Q: The target is a hemerythrin-like domain-containing protein from Candidatus Accumulibacter.

Target sequence: MPFECLGPALEPHFRSEESGLLPAMLAGEEALVARTLREHAELRALVGRLPDADATTLLSFADLLSAHVRFEERELFAAAQLRLDQQD

Starting nanobody, numbered sequentially: QVQLQESGGGLVQAGGSLRLSCAASGTTGIILLRGWYRQAPGKEREFVAAILQDGQTYYADSVKGRFTISRDNAKNTVYLQMNSLKPEDTAVYYCAVLALSGVNGGAYTYWGQGTQVTVSS

Computed backbone of the complex, before any changes:
């Protein structure tokens, strides 16, 4: 994927979580919401640097993105599913 | 550690407007999100609007185009401008702040006491 396409590819994902999932989890899952928002901010900042990025910055972006996806799959979405399963 | 005080609620006729304010005091951490939630009698608390640290704003579908969240960082205050009010907007409105207060995941959500908004037909 060309670097100039990564922001447009990620931004719908960030906005979807920030508009629905995260507000719904604000009571009771503060640590998960805070981590998600911080990682979204870091990823947005790195995306803004990608057109001029050196190899170190590209590796940092790839590492953070991988860690963020794993965090979402293993912790954030798991906690979100438990909240949905507990609703009537 | 963070104390929130809402104001601006009241009784208004349908089609009218109100502006809610939420002043925060006592915080020494980083505020990640400020928001408004509401709870009507017999219903669960629901999301209304939020503004993130970077200024991004989000709204529940039921209020888009009618409500506007904004902030004044110098006054540590968040606002909710509510226009074209409907009886369905009747609820207690709560201010919420998600803040980092310390090391290793000291994230907390602080809630205000709530302010009543009543929209008559």

A: All structures here are predicted, and every binding outcome is computed from them rather than measured.

Q: The binder's D54, in CDR2, forms a salt bridge with the target's R44. What does D54->N do?

A: The mutant ranks better and becomes the template. N54 only grazes R44, so the salt bridge appears dispensable. The contacts don't explain the gain.

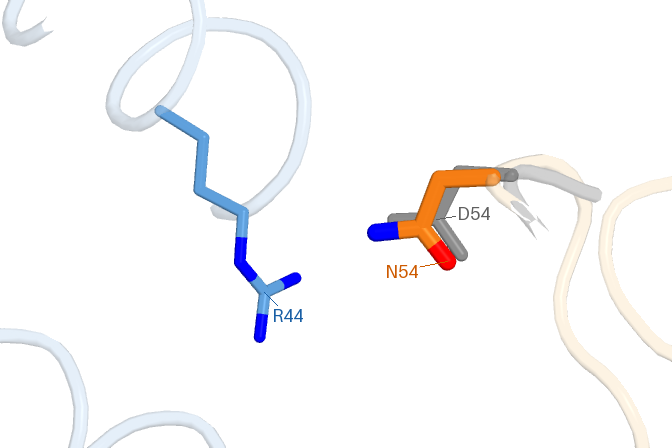
D54->N beside target R44, with the old side chain gray, the new one orange and target residues blue. Only one of the repeated predictions is pictured each time, with dashes for its possible hydrogen bonds; the discussion ignores those that don't recur across predictions.

Q: In CDR3, L98 lies against target L26, E30, V33 and A34, and A107 against E30. How does L98->R/A107->V fare?

A: It ranks far worse, and the model cannot place it reliably. Arginine may suit that largely nonpolar patch poorly, or valine may crowd E30; the pair can't be separated.

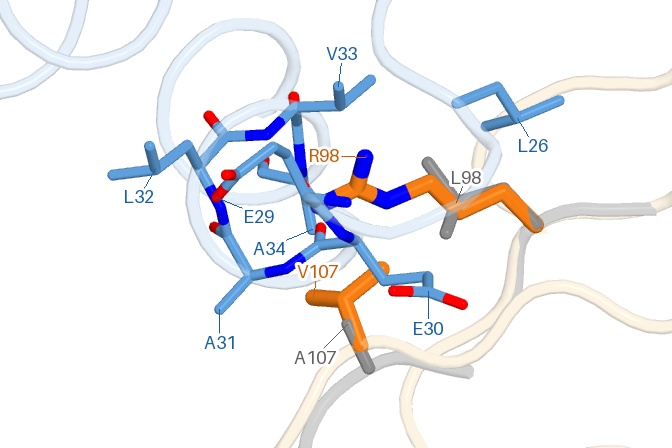
L98->R/A107->V laid onto the earlier pose, near target L26, E30, V33 and A34.

Q: L33, in CDR1, touches the target's L37. What about L33->G?

A: Predicted affinity falls sharply, and the binding pose becomes uncertain. Glycine removes a hydrophobic side chain and adds flexibility, which may unsettle CDR1.

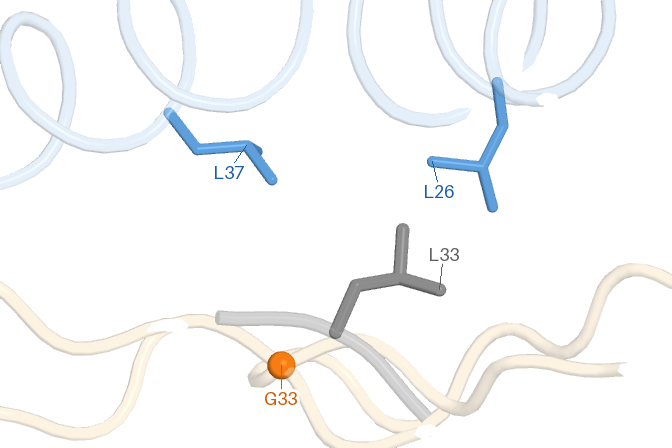
L33->G with target L26 and L37.

Q: CDR2's L52 rests against target E18 and L37. And L52->A?

A: The calculation strongly disfavors it and finds no dependable pose. Alanine is probably too short to fill the space between those residues.

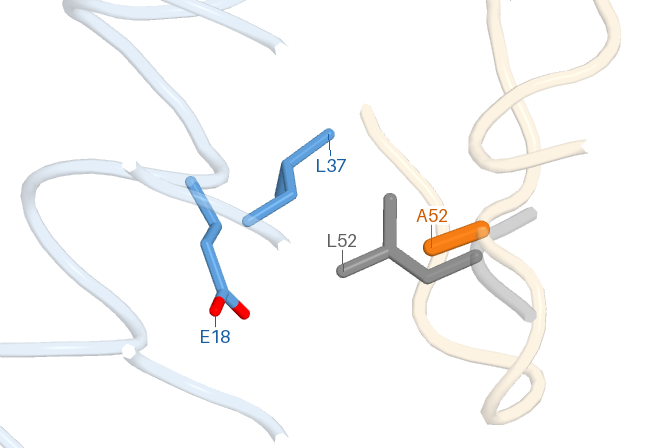
L52->A with target E18 and L37.

Q: Next is L52->F/Y108->D, changing that same leucine and a CDR3 tyrosine that just brushes target E30.

A: This mutant is much less likely to bind, by the model, and its placement is unclear. Phenylalanine may fit badly, or aspartate may repel E30 or disturb the loop. Neither can be blamed individually.

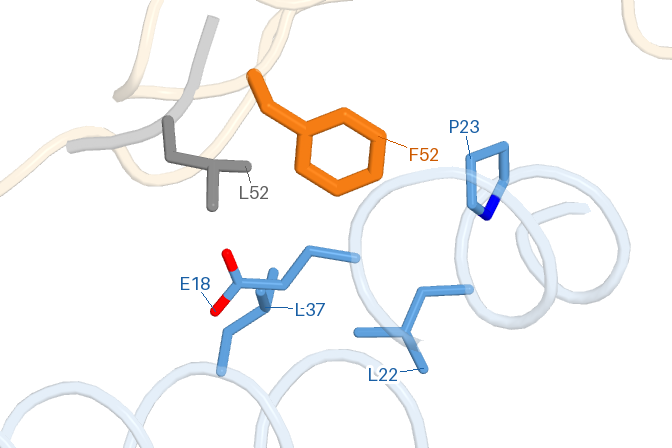
L52->F with target E18, L22, P23 and L37.

Q: What about L98->M alone, at the leucine facing target L26, E30, V33 and A34?

A: It is predicted to bind far worse, with no trustworthy pose. Methionine is also hydrophobic, so this patch seems to need leucine's compact, branched shape.

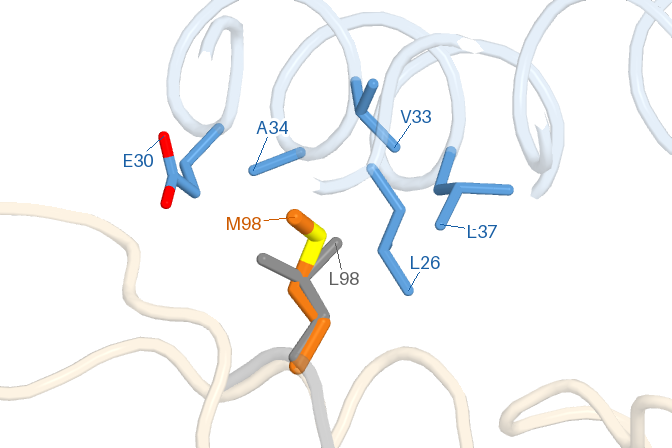
L98->M with target L26, E30, V33, A34 and L37.

Q: Q56, in CDR2, hydrogen-bonds to the target's R15. What follows from Q56->F?

A: Predicted affinity rises, and F56 joins N54 in the template. The ring lies against target R15 and R44. Aromatic faces pair well with arginine's flat, charged end, which plausibly outweighs the lost hydrogen bond.

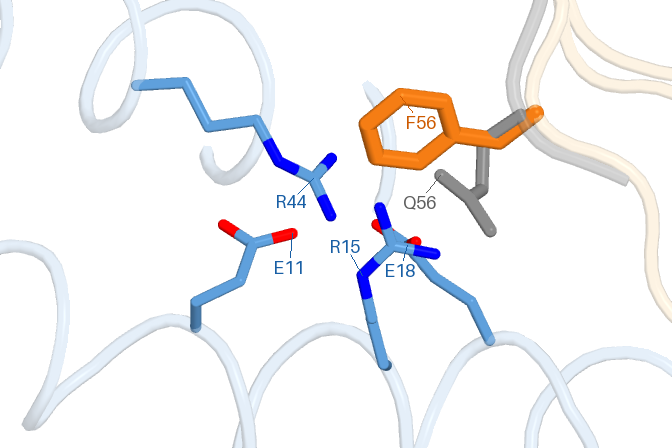
Q56->F with target E11, R15, E18 and R44.

Q: CDR3's L100 leans on target R38. How does L100->K rank?

A: Far worse. K100 still meets R38 but brings a positive charge close to it, and repulsion is the likely cost. The binder's L32 also loses contact with R38.

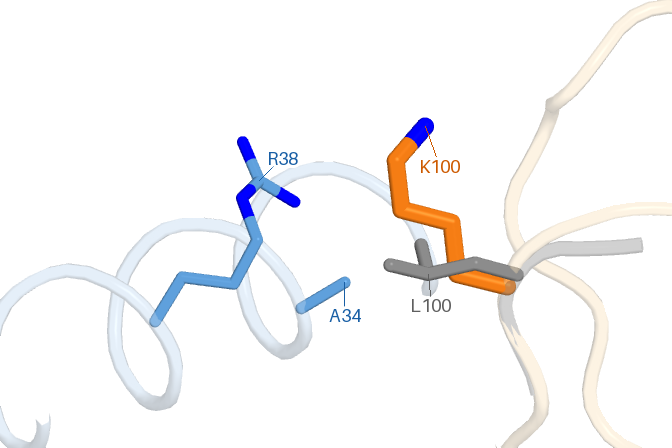
L100->K with target A34 and R38.

Q: Y58, in CDR2, touches target R15, E18 and S19 and hydrogen-bonds to E18. CDR3's G105 has no consistent partner. What does Y58->F/G105->N give?

A: A steep fall in predicted affinity, and an unresolved pose. Losing the hydroxyl is a plausible cause, though replacing a loop glycine could also matter.

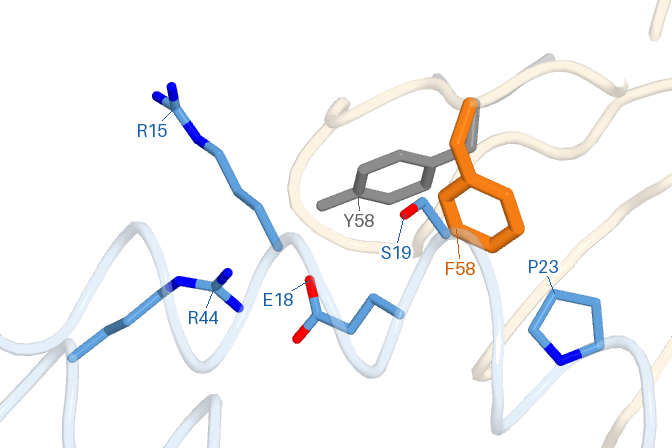
Y58->F, from the double mutant, with target R15, E18, S19, P23 and R44.

Q: And Y58->F alone, at that tyrosine bonded to target E18?

A: It too ranks far worse and cannot be placed with confidence, so this edit suffices to explain the previous result. Only the hydroxyl is gone, which suggests its bond to E18 is an anchor.

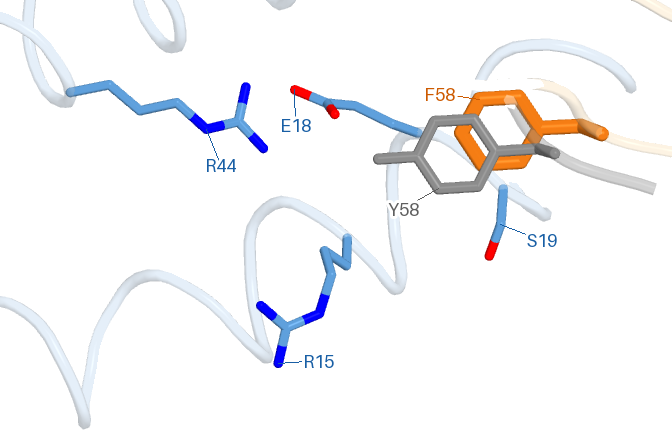
Y58->F alone with target R15, E18, S19 and R44.

Q: Y58->N puts a small amide where the tyrosine meets target R15, E18 and S19. What happens?

A: The mutant is heavily disfavored by the calculation, with no settled pose. Asparagine can donate a hydrogen bond, but probably lacks both the reach to E18 and the ring's broad surface.

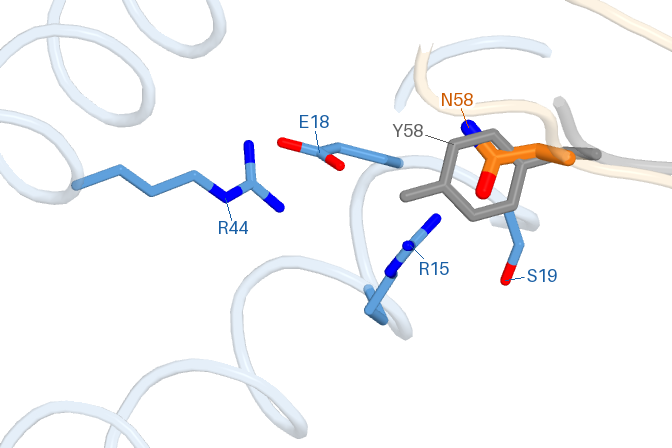
Y58->N with target R15, E18, S19 and R44.

Q: The binder's L32, in CDR1, contacts target A34 and R38. What about L32->I?

A: It is predicted to bind much worse, and the pose is unreliable. Isoleucine is the same size but branches nearer the backbone, which may alter the loop or its fit against the helix.

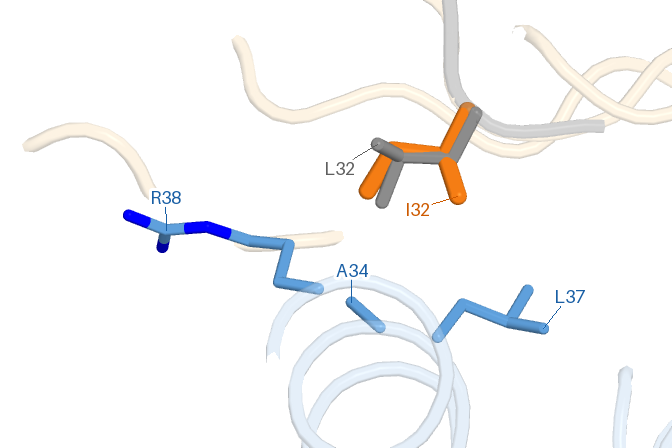
Binder L32->I with target A34, L37 and R38.

Q: A96, at the base of CDR3, lightly touches target L26. How does A96->R do?

A: By the model it is far less likely to bind, and no clear pose emerges. A light contact need not mean spare room: a long, charged side chain may crowd the nonpolar surface around L26.

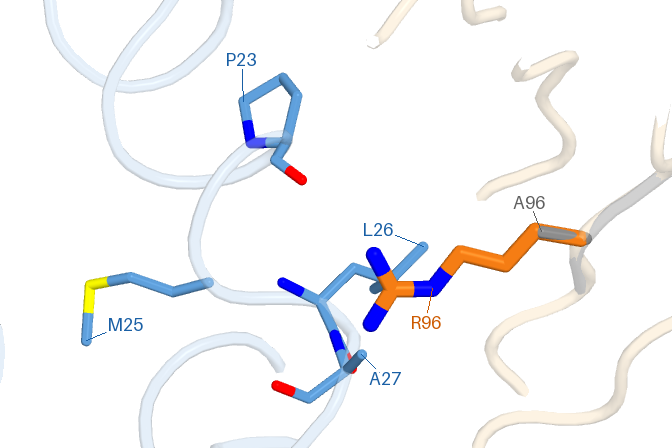
A96->R laid onto the earlier pose, near target P23, M25, L26 and A27.

Q: The template's F56 sits against target R15 and R44. What does F56->Y change?

A: It ranks about the same, so F56 stays. Tyrosine keeps both arginine contacts, suggesting that the ring matters and the hydroxyl adds little. Elsewhere, binder W111 loses its contact with target A27.

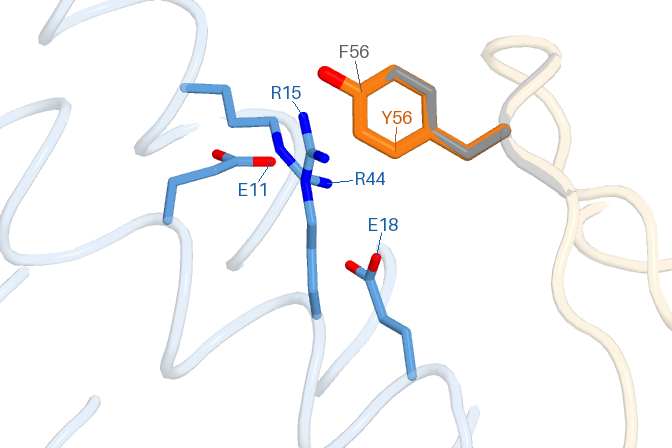
F56->Y with target E11, R15, E18 and R44.

Q: Y58->I/L100->V replaces the tyrosine on target R15, E18 and S19 and the leucine on R38. What is the result?

A: Predicted affinity drops a long way, and the placement is doubtful. Isoleucine has neither ring nor hydroxyl, which fits the other Y58 results. Valine's own effect is unknown.

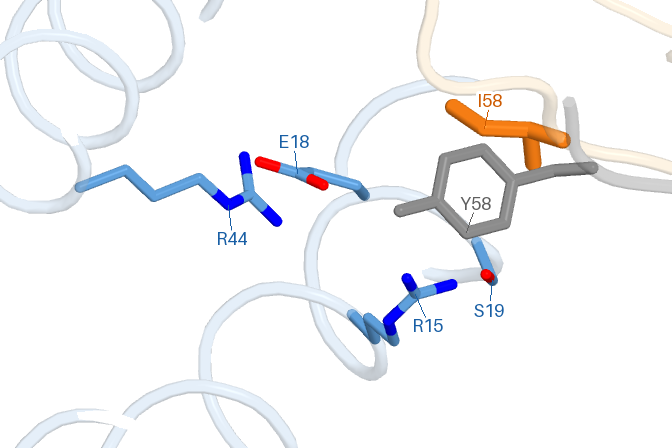
Y58->I with target R15, E18, S19 and R44.

Q: L52->Y/L100->E changes the leucine on target E18 and L37 and the one on R38. How does it compare?

A: It ranks better and becomes the template. Y52 keeps both contacts and adds a hydrogen bond to E18's backbone, while E100 forms a salt bridge with R38. Binder T109 gains a backbone hydrogen bond to target E30. Binder L32, L33 and L98 lose touch with target R38, L37 and A34, respectively, so those particular contacts seem expendable.

Either edit, or both, could supply the gain. Glutamate complements R38 where lysine probably repelled it, and tyrosine makes a bond that phenylalanine cannot.

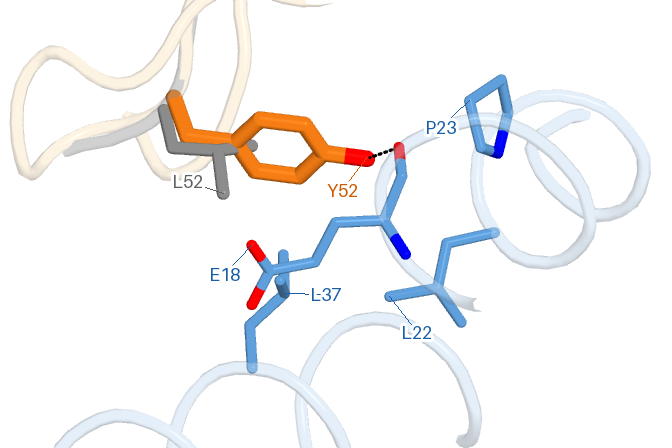
L52->Y with target E18, L22, P23 and L37.

Q: Which design is best overall?

A: The one carrying L52->Y/D54->N/Q56->F/L100->E. It ranks far better than the start, and its interface is predicted with confidence.

Final sequence: QVQLQESGGGLVQAGGSLRLSCAASGTTGIILLRGWYRQAPGKEREFVAAIYQNGFTYYADSVKGRFTISRDNAKNTVYLQMNSLKPEDTAVYYCAVLAESGVNGGAYTYWGQGTQVTVSS

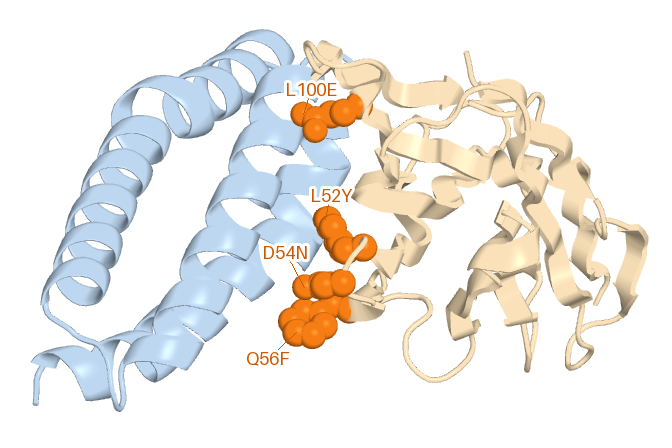
The final complex, target pale blue and binder pale orange, with side chains that differ from the start as orange spheres.

Q: What does this target want from a binder?

A: The predictions favor tyrosine at binder position 58, with its ring against target R15, E18 and S19 and its hydrogen bond to E18. They favor an aromatic ring at 56, between target R15 and R44, and neutral asparagine over aspartate at 54. Position 52 seems to need enough bulk to span target E18 and L37. Tyrosine there and glutamate at 100, opposite target R38, are favored as a pair.

The nonpolar contacts appear sensitive to shape, so the predictions support keeping leucine at binder position 98, against target L26, E30 and V33, and at 32, against target A34. Binder Y37, F47, A107 and T109 complete the interface around target P23, L26 and E30, though none was varied alone.

The calculation disfavors a positive charge facing target R38 and, in the binder, arginine at 96, glycine at 33, alanine at 52 and every tested replacement of Y58. Even conservative swaps such as Y58->F, L98->M and L32->I carry a large predicted cost.